The target is a DUF1415 family protein from Polyangiaceae. Its binding site combines a largely hydrophobic patch of strands, loops and helices with neighbouring helical surfaces rich in charged side chains. The binder is a 93-residue helical minibinder that lays its N-terminal loop across the patch.

Target sequence: MAALEPMIRGKLASHPDAPAFAAEVLRVHRRYATEIVQAHALCPFVRDVDVAFGKFCVMLDHEPDLDATREAVIDAKSNVLHVVFPLALPPSNVFERFASTLLARLQGAFAEAPVMAAFHPELVGDRDAAHRLVGLLRRAPDPFVQFIPAGVHEGGTVFASSVEEFEASAVDRSELNFQKLRGEPIEALLTRAQEIRADRDRAYARFADLRG

Starting binder: MFFFLIFGLTYREQLQYILRLIRRNKMSTEQKARLAERFYVAWYGGDDEESLRNLLDIVEDVYENNRRYASPRQLRALDALYDEIVYRLREAR

The predicted pose of the binder on its target:
């Protein structure tokens, strides 16, 4: 199954370079998915990124916009959606609050509340506890939010019987990753994350007109 | 179509997990509403000391109301959240 075409939204969505920029955004985020998440087996549901990358929505605003993002999530009609903000870099705590507010504003738009995860290049974390390691693992090249509607069974995969069960199993996953990544593996992961970020910076530099 | 990147819960996601546990609590509807309001007030208060102490109170209440009925996994999640709030209280000083 081929990769889905990205949605391009936001104030600059009509810019003539928007499609080419979105293609670079997807390429950079595919590196994160492949070289960090798949390479270290951080998520049991990521099997082959090259076969199933998920749907992306690239929000071309200089600040995350709650209403525009909510509309895009609803319009996507996707079982797994990545909403990326490549032109914005609010502080990580501000972005986390944006993501949580967005989730609250999506209540009632789906049969069950969707599962949500927030990623940010400067997410706060450390190596000293399993739940704090999560922040280091989620240092994606751009701020983004992943959504999964509860009860998703696409492709024969059952994520969990409920959102609560799924979230509780995520605590178990953080402990497994904590034990697996101790020592050299976490250092290699963080080095690769920096290399992907550098690739992002070089690639996005060619689109200075979009970046304003 | 099933690429998925969840590896655990960040601090902010753990706060949302508490809200879901409040819904499953055996408290009255009025008690649930009051506790949920305390959660939302503390959530928008950010990482300052007052907001963190309010969140700690909420986590303790949820723990006490659920410890007999919660699975070991749920109890570990509450313990992790408690430890994180205590850690952040130290950083807020």
């Amino acid at each position: 199954m081929a990769a889905l075409e990205p949605m391009i939204r936001g104030k600059l969505a009509s810019h003539p370079d928007a499609p080419a920029f979105a293609a670079e955004v997807l390429r950079v985020h595919r590196r994160y998915a492949t070289e960090i998440v798949q390479a270290h087996a951080l998520c049991p549901f990521v099997r082959d990124v090259d076969v199933a990358f998920g749907k992306f929505c690239v929000m071309l605003d200089h600040e995350p916009d709650l209403d525009a993002t909510r509309e895009a999530v609803i319009d996507a009609k996707s079982n797994v959606l990545h909403v990326v903000f490549p032109l914005a870099l609010p502080p990580s705590n501000v972005f986390e609050r944006f993501a949580s507010t967005l989730l609250a504003r999506l209540q009632g738009a789906f049969a069950e509340a969707p599962v949500m995860a927030a990623f940010h290049p400067e997410l706060v974390g450390d190596r000293d506890a399993a739940h704090r390691l999560v922040g280091l693992l989620r240092r994606a090249p751009d701020p983004f939010v992943q959504f999964i509607p509860a009860g998703v069974h696409e492709g024969g995969t059952v994520f969990a019987s409920s959102v609560e069960e799924f979230e509780a199993s995520a605590v178990d996953r953080s402990e497994l990753n904590f034990q697996k990544l101790r020592g050299e593996p976490i250092e290699a992961l963080l080095t690769r994350a920096q290399e992907i970020r550098a690739d992002r910076d070089r690639a996005y530099a060619r689109f200075a007109d979009l970046r304003g | 179509m099933f690429f998925f990147l969840i590896f655990g819960l960040t601090y902010r996601e753990q706060l949302q997990y508490i809200l879901r546990l409040i819904r499953r609590n055996k408290m009255s509807t009025e008690q649930k509403a009051r506790l949920a309001e305390r959660f939302y007030v503390a959530w928008y208060g950010g990482d300052d000391e007052e907001s963190l102490r309010n969140l700690l109170d909420i986590v303790e209440d949820v723990y006490e109301n659920n410890r007999r009925y919660a699975s070991p996994r749920q109890l570990r999640a509450l313990d992790a959240l408690y430890d994180e709030i205590v850690y952040r209280l130290r950083e807020a000083r």

Every structure here, and every gain, loss or tie, is a computational estimate rather than a measurement. Each design is compared with its parent, the best design so far. Residues belong to the binder unless marked as the target's.

Problem: Should a design with Phe4Tyr and Tyr87Arg bind worse than the parent?

Solution: Yes, it is predicted to bind worse, and the parent stays. Loop residue Phe4 lies among target Phe45, Ile148 and Phe159, while Tyr87, on helix 4, rests against target Arg132. The new design cannot be placed reliably. A hydroxyl in greasy surroundings or an arginine beside another could each be costly.

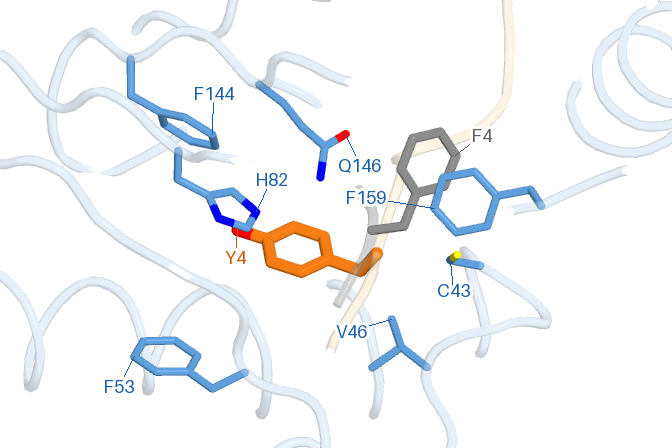
Phe4Tyr near target Cys43, Phe53 and Phe159, with the old side chain gray, the new one orange and target residues blue. Throughout, dashed lines are the polar contacts of just the one model drawn; the text goes by what most predictions agree on, which may be fewer bonds.

Problem: With Met1Val, would you expect a stronger or weaker binder?

Solution: Neither; predicted binding is comparable, so Met1 stays. Both side chains only graze target Ala52, suggesting that the chain's tip contributes little.

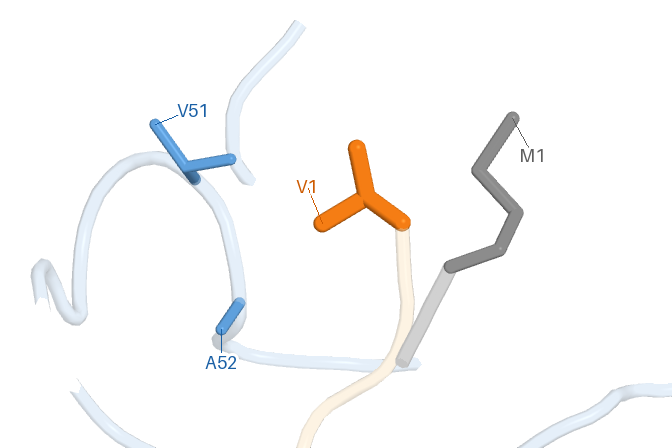
Met1Val beside target Val51 and Ala52, with the old binder laid onto the new pose.

Problem: Characterise the effect of Tyr87Leu on binding.

Solution: Unfavourable: modelled binding suffers, and the swap is dropped. Tyrosine lies against target Arg132, whereas the leucine design has no dependable pose. A flat ring with a polar tip may suit arginine better than a branched hydrocarbon does.

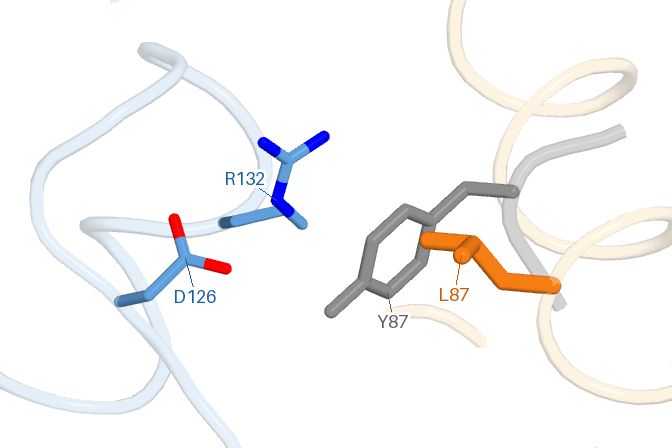
Tyr87Leu with target Asp126 and Arg132.

Problem: What consequence do Arg24Gln and Arg73Gln have for binding?

Solution: Essentially none is predicted, and the parent stays. On helix 1, Gln24 gives up the salt bridge to target Glu164. On helix 4, Gln73 loses those to target Glu165 and Asp172 but still touches target Ala168 and Ser169. These charge pairs may be worth little because water competes for them.

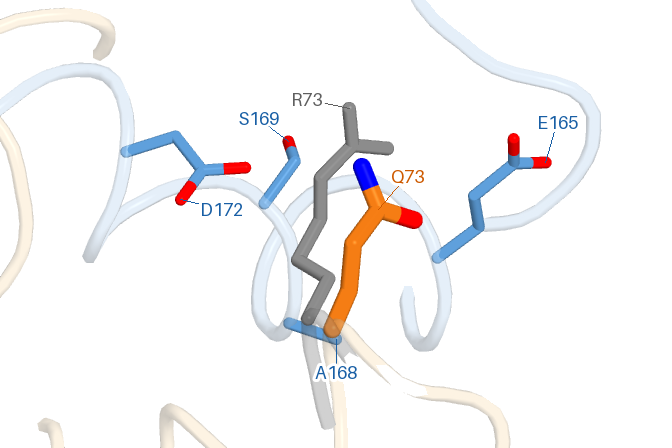
Arg73Gln with target Glu165, Ala168, Ser169 and Asp172.

Problem: Is binding better after Phe2Gly and Gln74Lys, or not?

Solution: Better, by prediction, and both swaps carry forward. Gly2 abandons the ring's contact with target Gly155, while Lys74 on helix 4 forms a salt bridge to target Glu165 that glutamine could not. Elsewhere, Thr10 loses its hydrogen bond to target Glu96. Either the added charge or a freer loop could account for the gain.

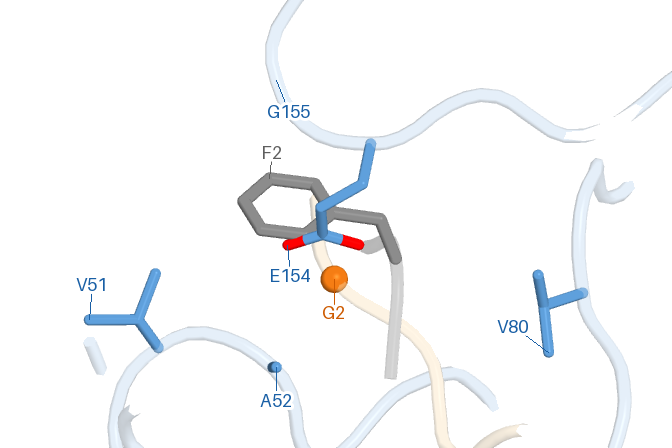
Phe2Gly near target Ala52, Glu154 and Gly155.

Problem: Could you say whether Tyr11Lys is a favourable change?

Solution: No, it is computed to be strongly unfavourable and is discarded. Tyr11, on helix 1, has no lasting target contact, yet the lysine design has no reliable pose. The contacts do not explain this; perhaps the ring supports the binder's own fold.

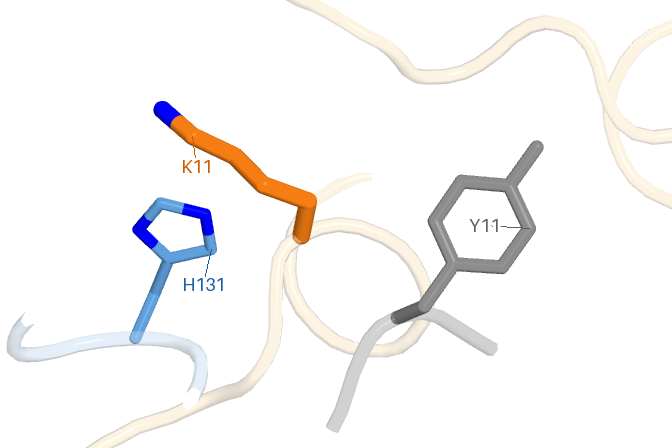
Tyr11Lys with target His131.

Problem: Should the Ala80Val design bind worse than the parent?

Solution: No, it is predicted to bind better and becomes the parent. Alanine on helix 4 hardly reaches target His131, whereas valine nestles against both that residue and target Val171. Its two extra methyl groups probably fill a small gap.

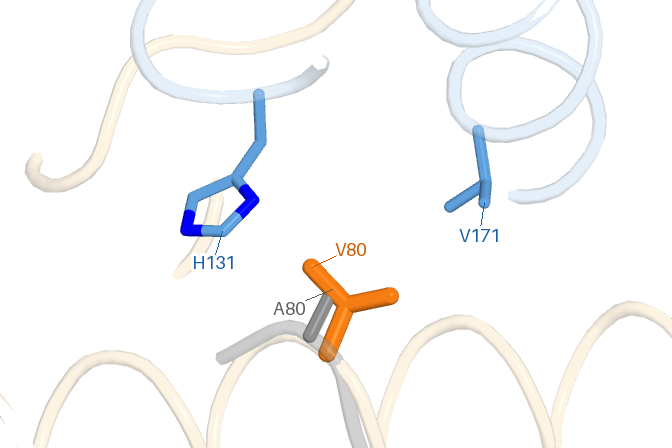
Ala80Val with target His131 and Val171.

Problem: Would Tyr17His make a stronger or weaker binder?

Solution: Weaker, in the model, so Tyr17 stays. From helix 1, tyrosine lies against target Glu164 and Glu167. Histidine trades that packing for a hydrogen bond to target Glu167, and Lys74 loses its salt bridge. The larger ring's coverage seems worth more than the new bond.

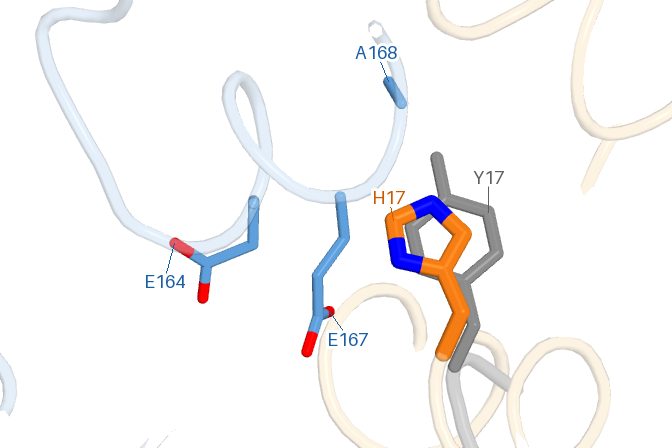
Tyr17His with target Glu164, Glu167 and Ala168.

Problem: Characterise the effect of Phe4Asp with Glu84Asn.

Solution: Very unfavourable: predicted binding falls sharply, and neither is kept. In this parent Phe4 only brushes target Val46 and Ile148 and their neighbours, while Glu84 on helix 4 hydrogen-bonds to target His131 and pairs with target Arg132. No trustworthy pose remains. Putting charge near the hydrophobic patch and removing a salt bridge are both plausible causes.

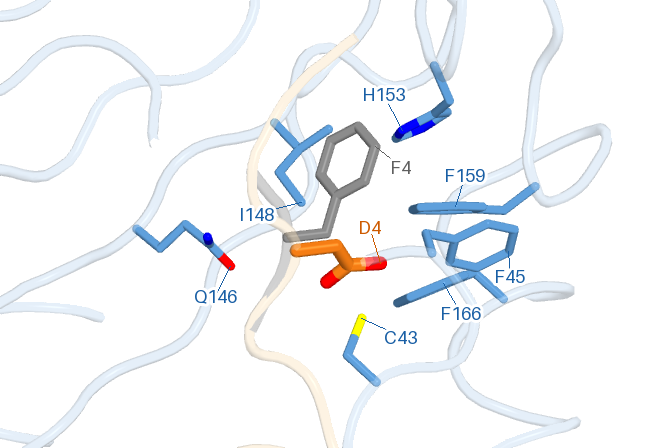
Phe4Asp near target Phe45, Ile148 and Phe159.

Problem: What consequence does Arg20Met have for binding?

Solution: Binding is expected to weaken, so Arg20 stays. From helix 1, arginine hydrogen-bonds to the backbone of target Ala113 and Pro114 and forms a salt bridge with target Glu167. Methionine still touches target Val163 and Glu167 but makes none of those bonds, and Lys74's salt bridge goes too. The charged head apparently matters here.

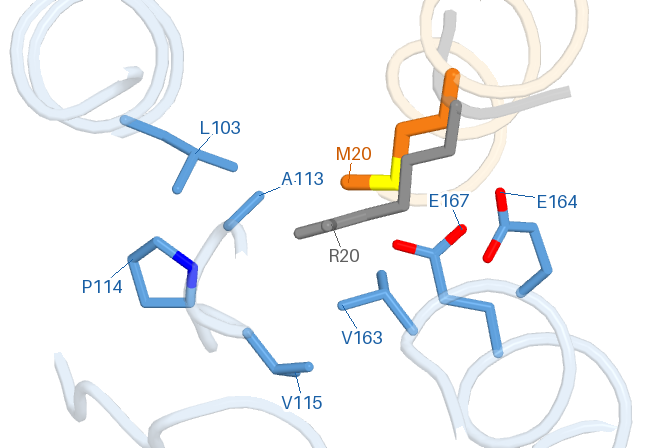
Arg20Met with target Ala113, Pro114, Val163 and Glu167.

Problem: Is binding better after Tyr44Phe, or not?

Solution: Better, yes, as modelled, and this design becomes the parent. Tyr44 on helix 2 has no persistent contact, but phenylalanine settles against target Ser100 and Thr101. Gln16 also gains a hydrogen bond to the backbone of target Met116. Without a hydroxyl to keep hydrated, the ring may approach more easily.

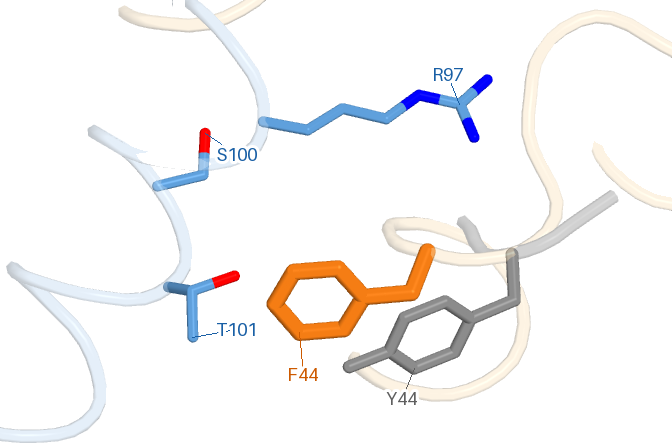
Tyr44Phe with target Arg97, Ser100 and Thr101.

Problem: Could you say whether Glu13Gln is favourable?

Solution: No, the predicted loss is large, and Glu13 stays. This helix 1 glutamate forms a salt bridge with target Arg138 and hydrogen-bonds to the backbone of target Ala118. Glutamine keeps only a hydrogen bond to the arginine and shifts its backbone bond to target Met116, while loop contacts rearrange. Since the shapes are so similar, the lost charge is the likely cause.

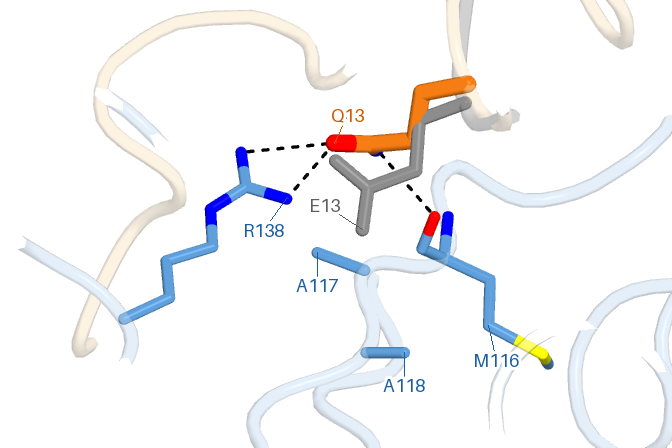
Glu13Gln with target Met116, Ala118 and Arg138.

Problem: Should a design with Gly2Ser and Ile6Ser bind worse than the parent?

Solution: Yes, worse by prediction, and both are dropped. Ser2 gains contact with target Val80. Ile6, however, sits against target Cys43, Phe45 and Phe166, where the small, polar serine merely skims the surface. Lost hydrophobic packing is a reasonable suspect, though the swaps are not separated.

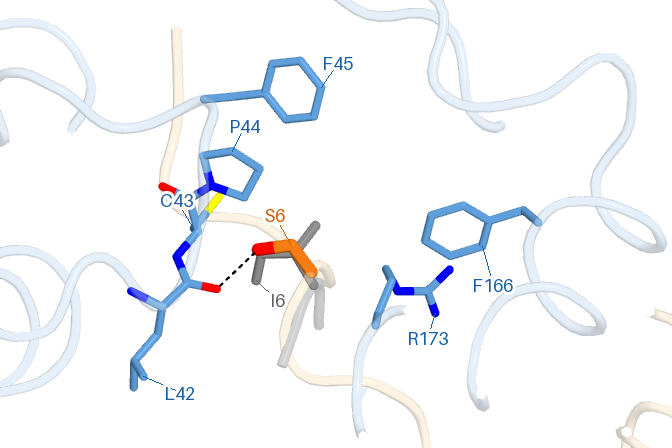
Ile6Ser with target Cys43, Phe45 and Phe166.

Problem: Would Leu21Val with Tyr87Phe give a stronger or weaker binder?

Solution: Weaker, as computed, so the parent stays. Either residue at position 21, on helix 1, scarcely meets target Glu164, and Phe87 still rests on target Arg132. Phe3 and Arg20 lose some packing, but the contacts do not reveal which swap is responsible.

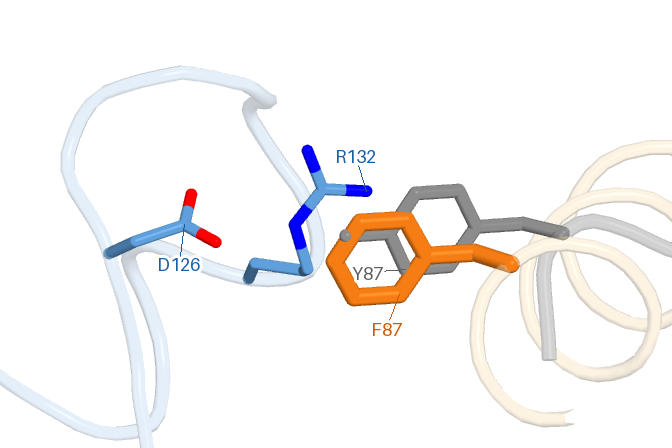
Tyr87Phe with target Asp126 and Arg132.

Problem: Characterise the effect of Gln16Glu with Arg20Asn.

Solution: Strongly unfavourable in the model; neither carries forward. On helix 1, Glu16 leaves target Leu103 and Met116 for target Ser100. Asn20 has just a hydrogen bond to target Glu167 in place of arginine's broad network. This agrees with Arg20Met, although the added negative charge may also contribute.

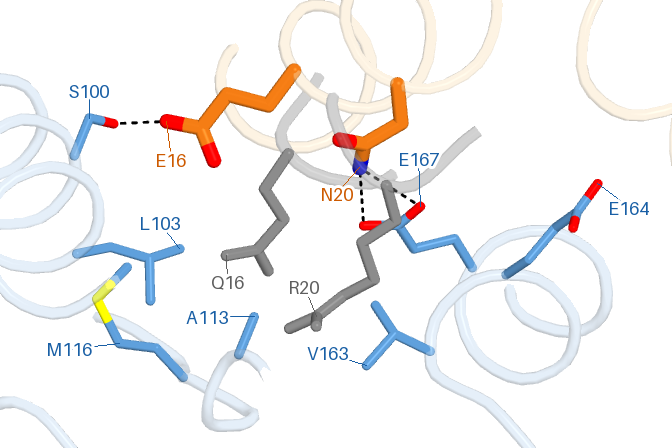
Gln16Glu and Arg20Asn with target Ser100, Leu103, Met116 and Glu167.

Problem: What consequence do Phe7Asn and Arg12His have for binding?

Solution: Predicted binding strengthens, and both are adopted. Phe7 vacates a pocket lined by target Val37, Leu42, Phe119 and Leu137. Asn7 instead touches target Pro44 and Arg173 and makes a backbone hydrogen bond with target Leu42, while Phe4 moves onto target Tyr32, Ala33 and Phe119. On helix 1, His12 lies against target Glu96 and Arg97, without arginine's like charge beside the latter. Loop repacking, relieved repulsion or both may help.

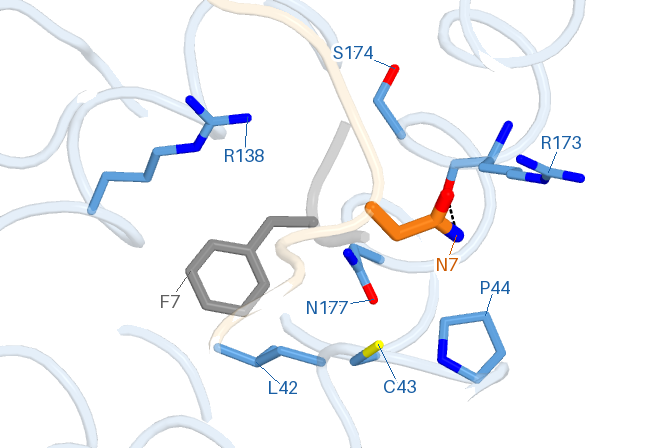
Phe7Asn with target Leu42, Pro44 and Arg173.

Problem: Is binding better after Leu5Phe, or not?

Solution: Better, according to the prediction, and the swap is kept. Leucine contacts target Val115, Ile148, Phe159 and Phe166. Phenylalanine retains target Ile148 and Phe166 and reaches target Ala117 and Ala170. The larger ring seems to fit this hydrophobic hollow well enough to offset losing the backbone hydrogen bonds at positions 5 and 7.

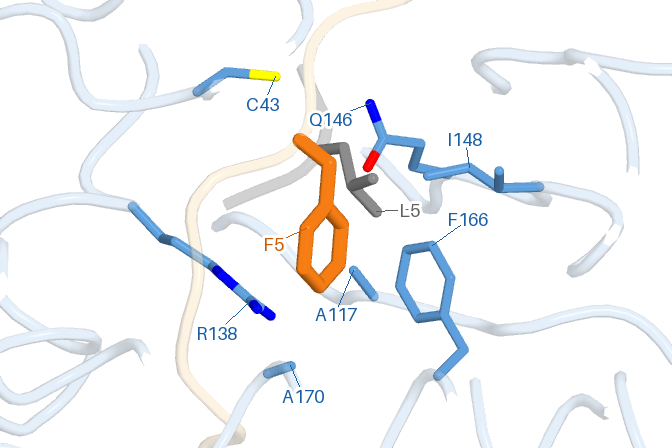
Leu5Phe with target Ala117, Ile148, Phe166 and Ala170.

Problem: Could you say whether Tyr87Glu is favourable?

Solution: No, it is predicted to be unfavourable, and Tyr87 stays. Glutamate might seem a natural partner for target Arg132, but it makes no stable contact and forfeits the ring's packing. Opposite charge alone appears insufficient.

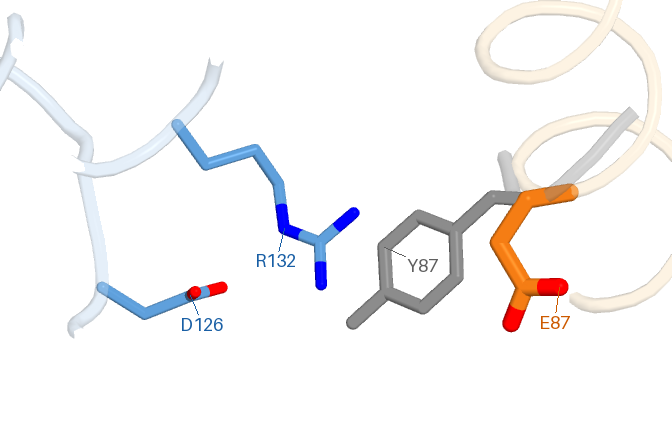
Tyr87Glu with target Asp126 and Arg132.

The best design is the one produced by Leu5Phe, which also carries Phe2Gly, Phe7Asn, Arg12His, Tyr44Phe, Gln74Lys and Ala80Val. It is predicted to bind far better than the starting binder, with a confidently modelled interface.

Final binder: MGFFFINGLTYHEQLQYILRLIRRNKMSTEQKARLAERFYVAWFGGDDEESLRNLLDIVEDVYENNRRYASPRKLRALDVLYDEIVYRLREAR

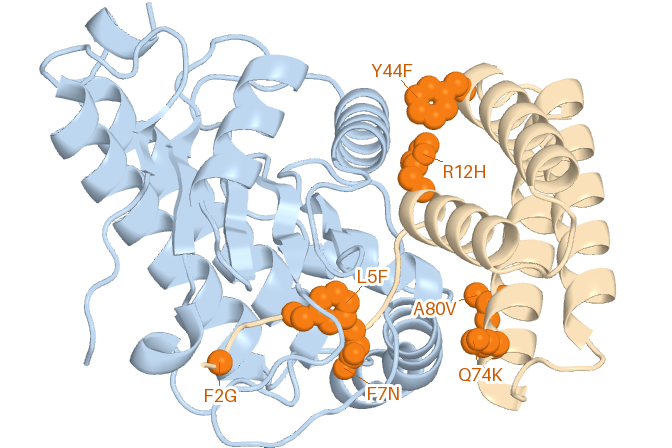
The whole final complex, with the target pale blue, the binder pale orange and side chains that differ from the start as orange spheres.

The predictions favour bulky hydrophobic side chains at loop positions 3 to 6, with phenylalanine preferred to leucine at 5. The loop can shift: Ile6 ends up in the pocket Phe7 first occupied, leaving position 7 free to be polar. On helix 1, they favour a negative charge at 13 for target Arg138, tyrosine at 17, and arginine at 20 for target Glu167 and the nearby backbone. Phenylalanine suits 44, valine suits 80, and tyrosine suits 87 against target Arg132. Gly2, Asn7, His12 and Lys74 belong to improved designs, and Glu84 to the final interface, but none is tested alone.

The predictions disfavour neutralising Glu13, replacing Arg20, putting lysine at 11, and shrinking or removing the rings at 17 and 87. More tentatively, they argue against polar side chains at 4 and 6. Position 1 and the salt bridges from 24 and 73 appear more forgiving.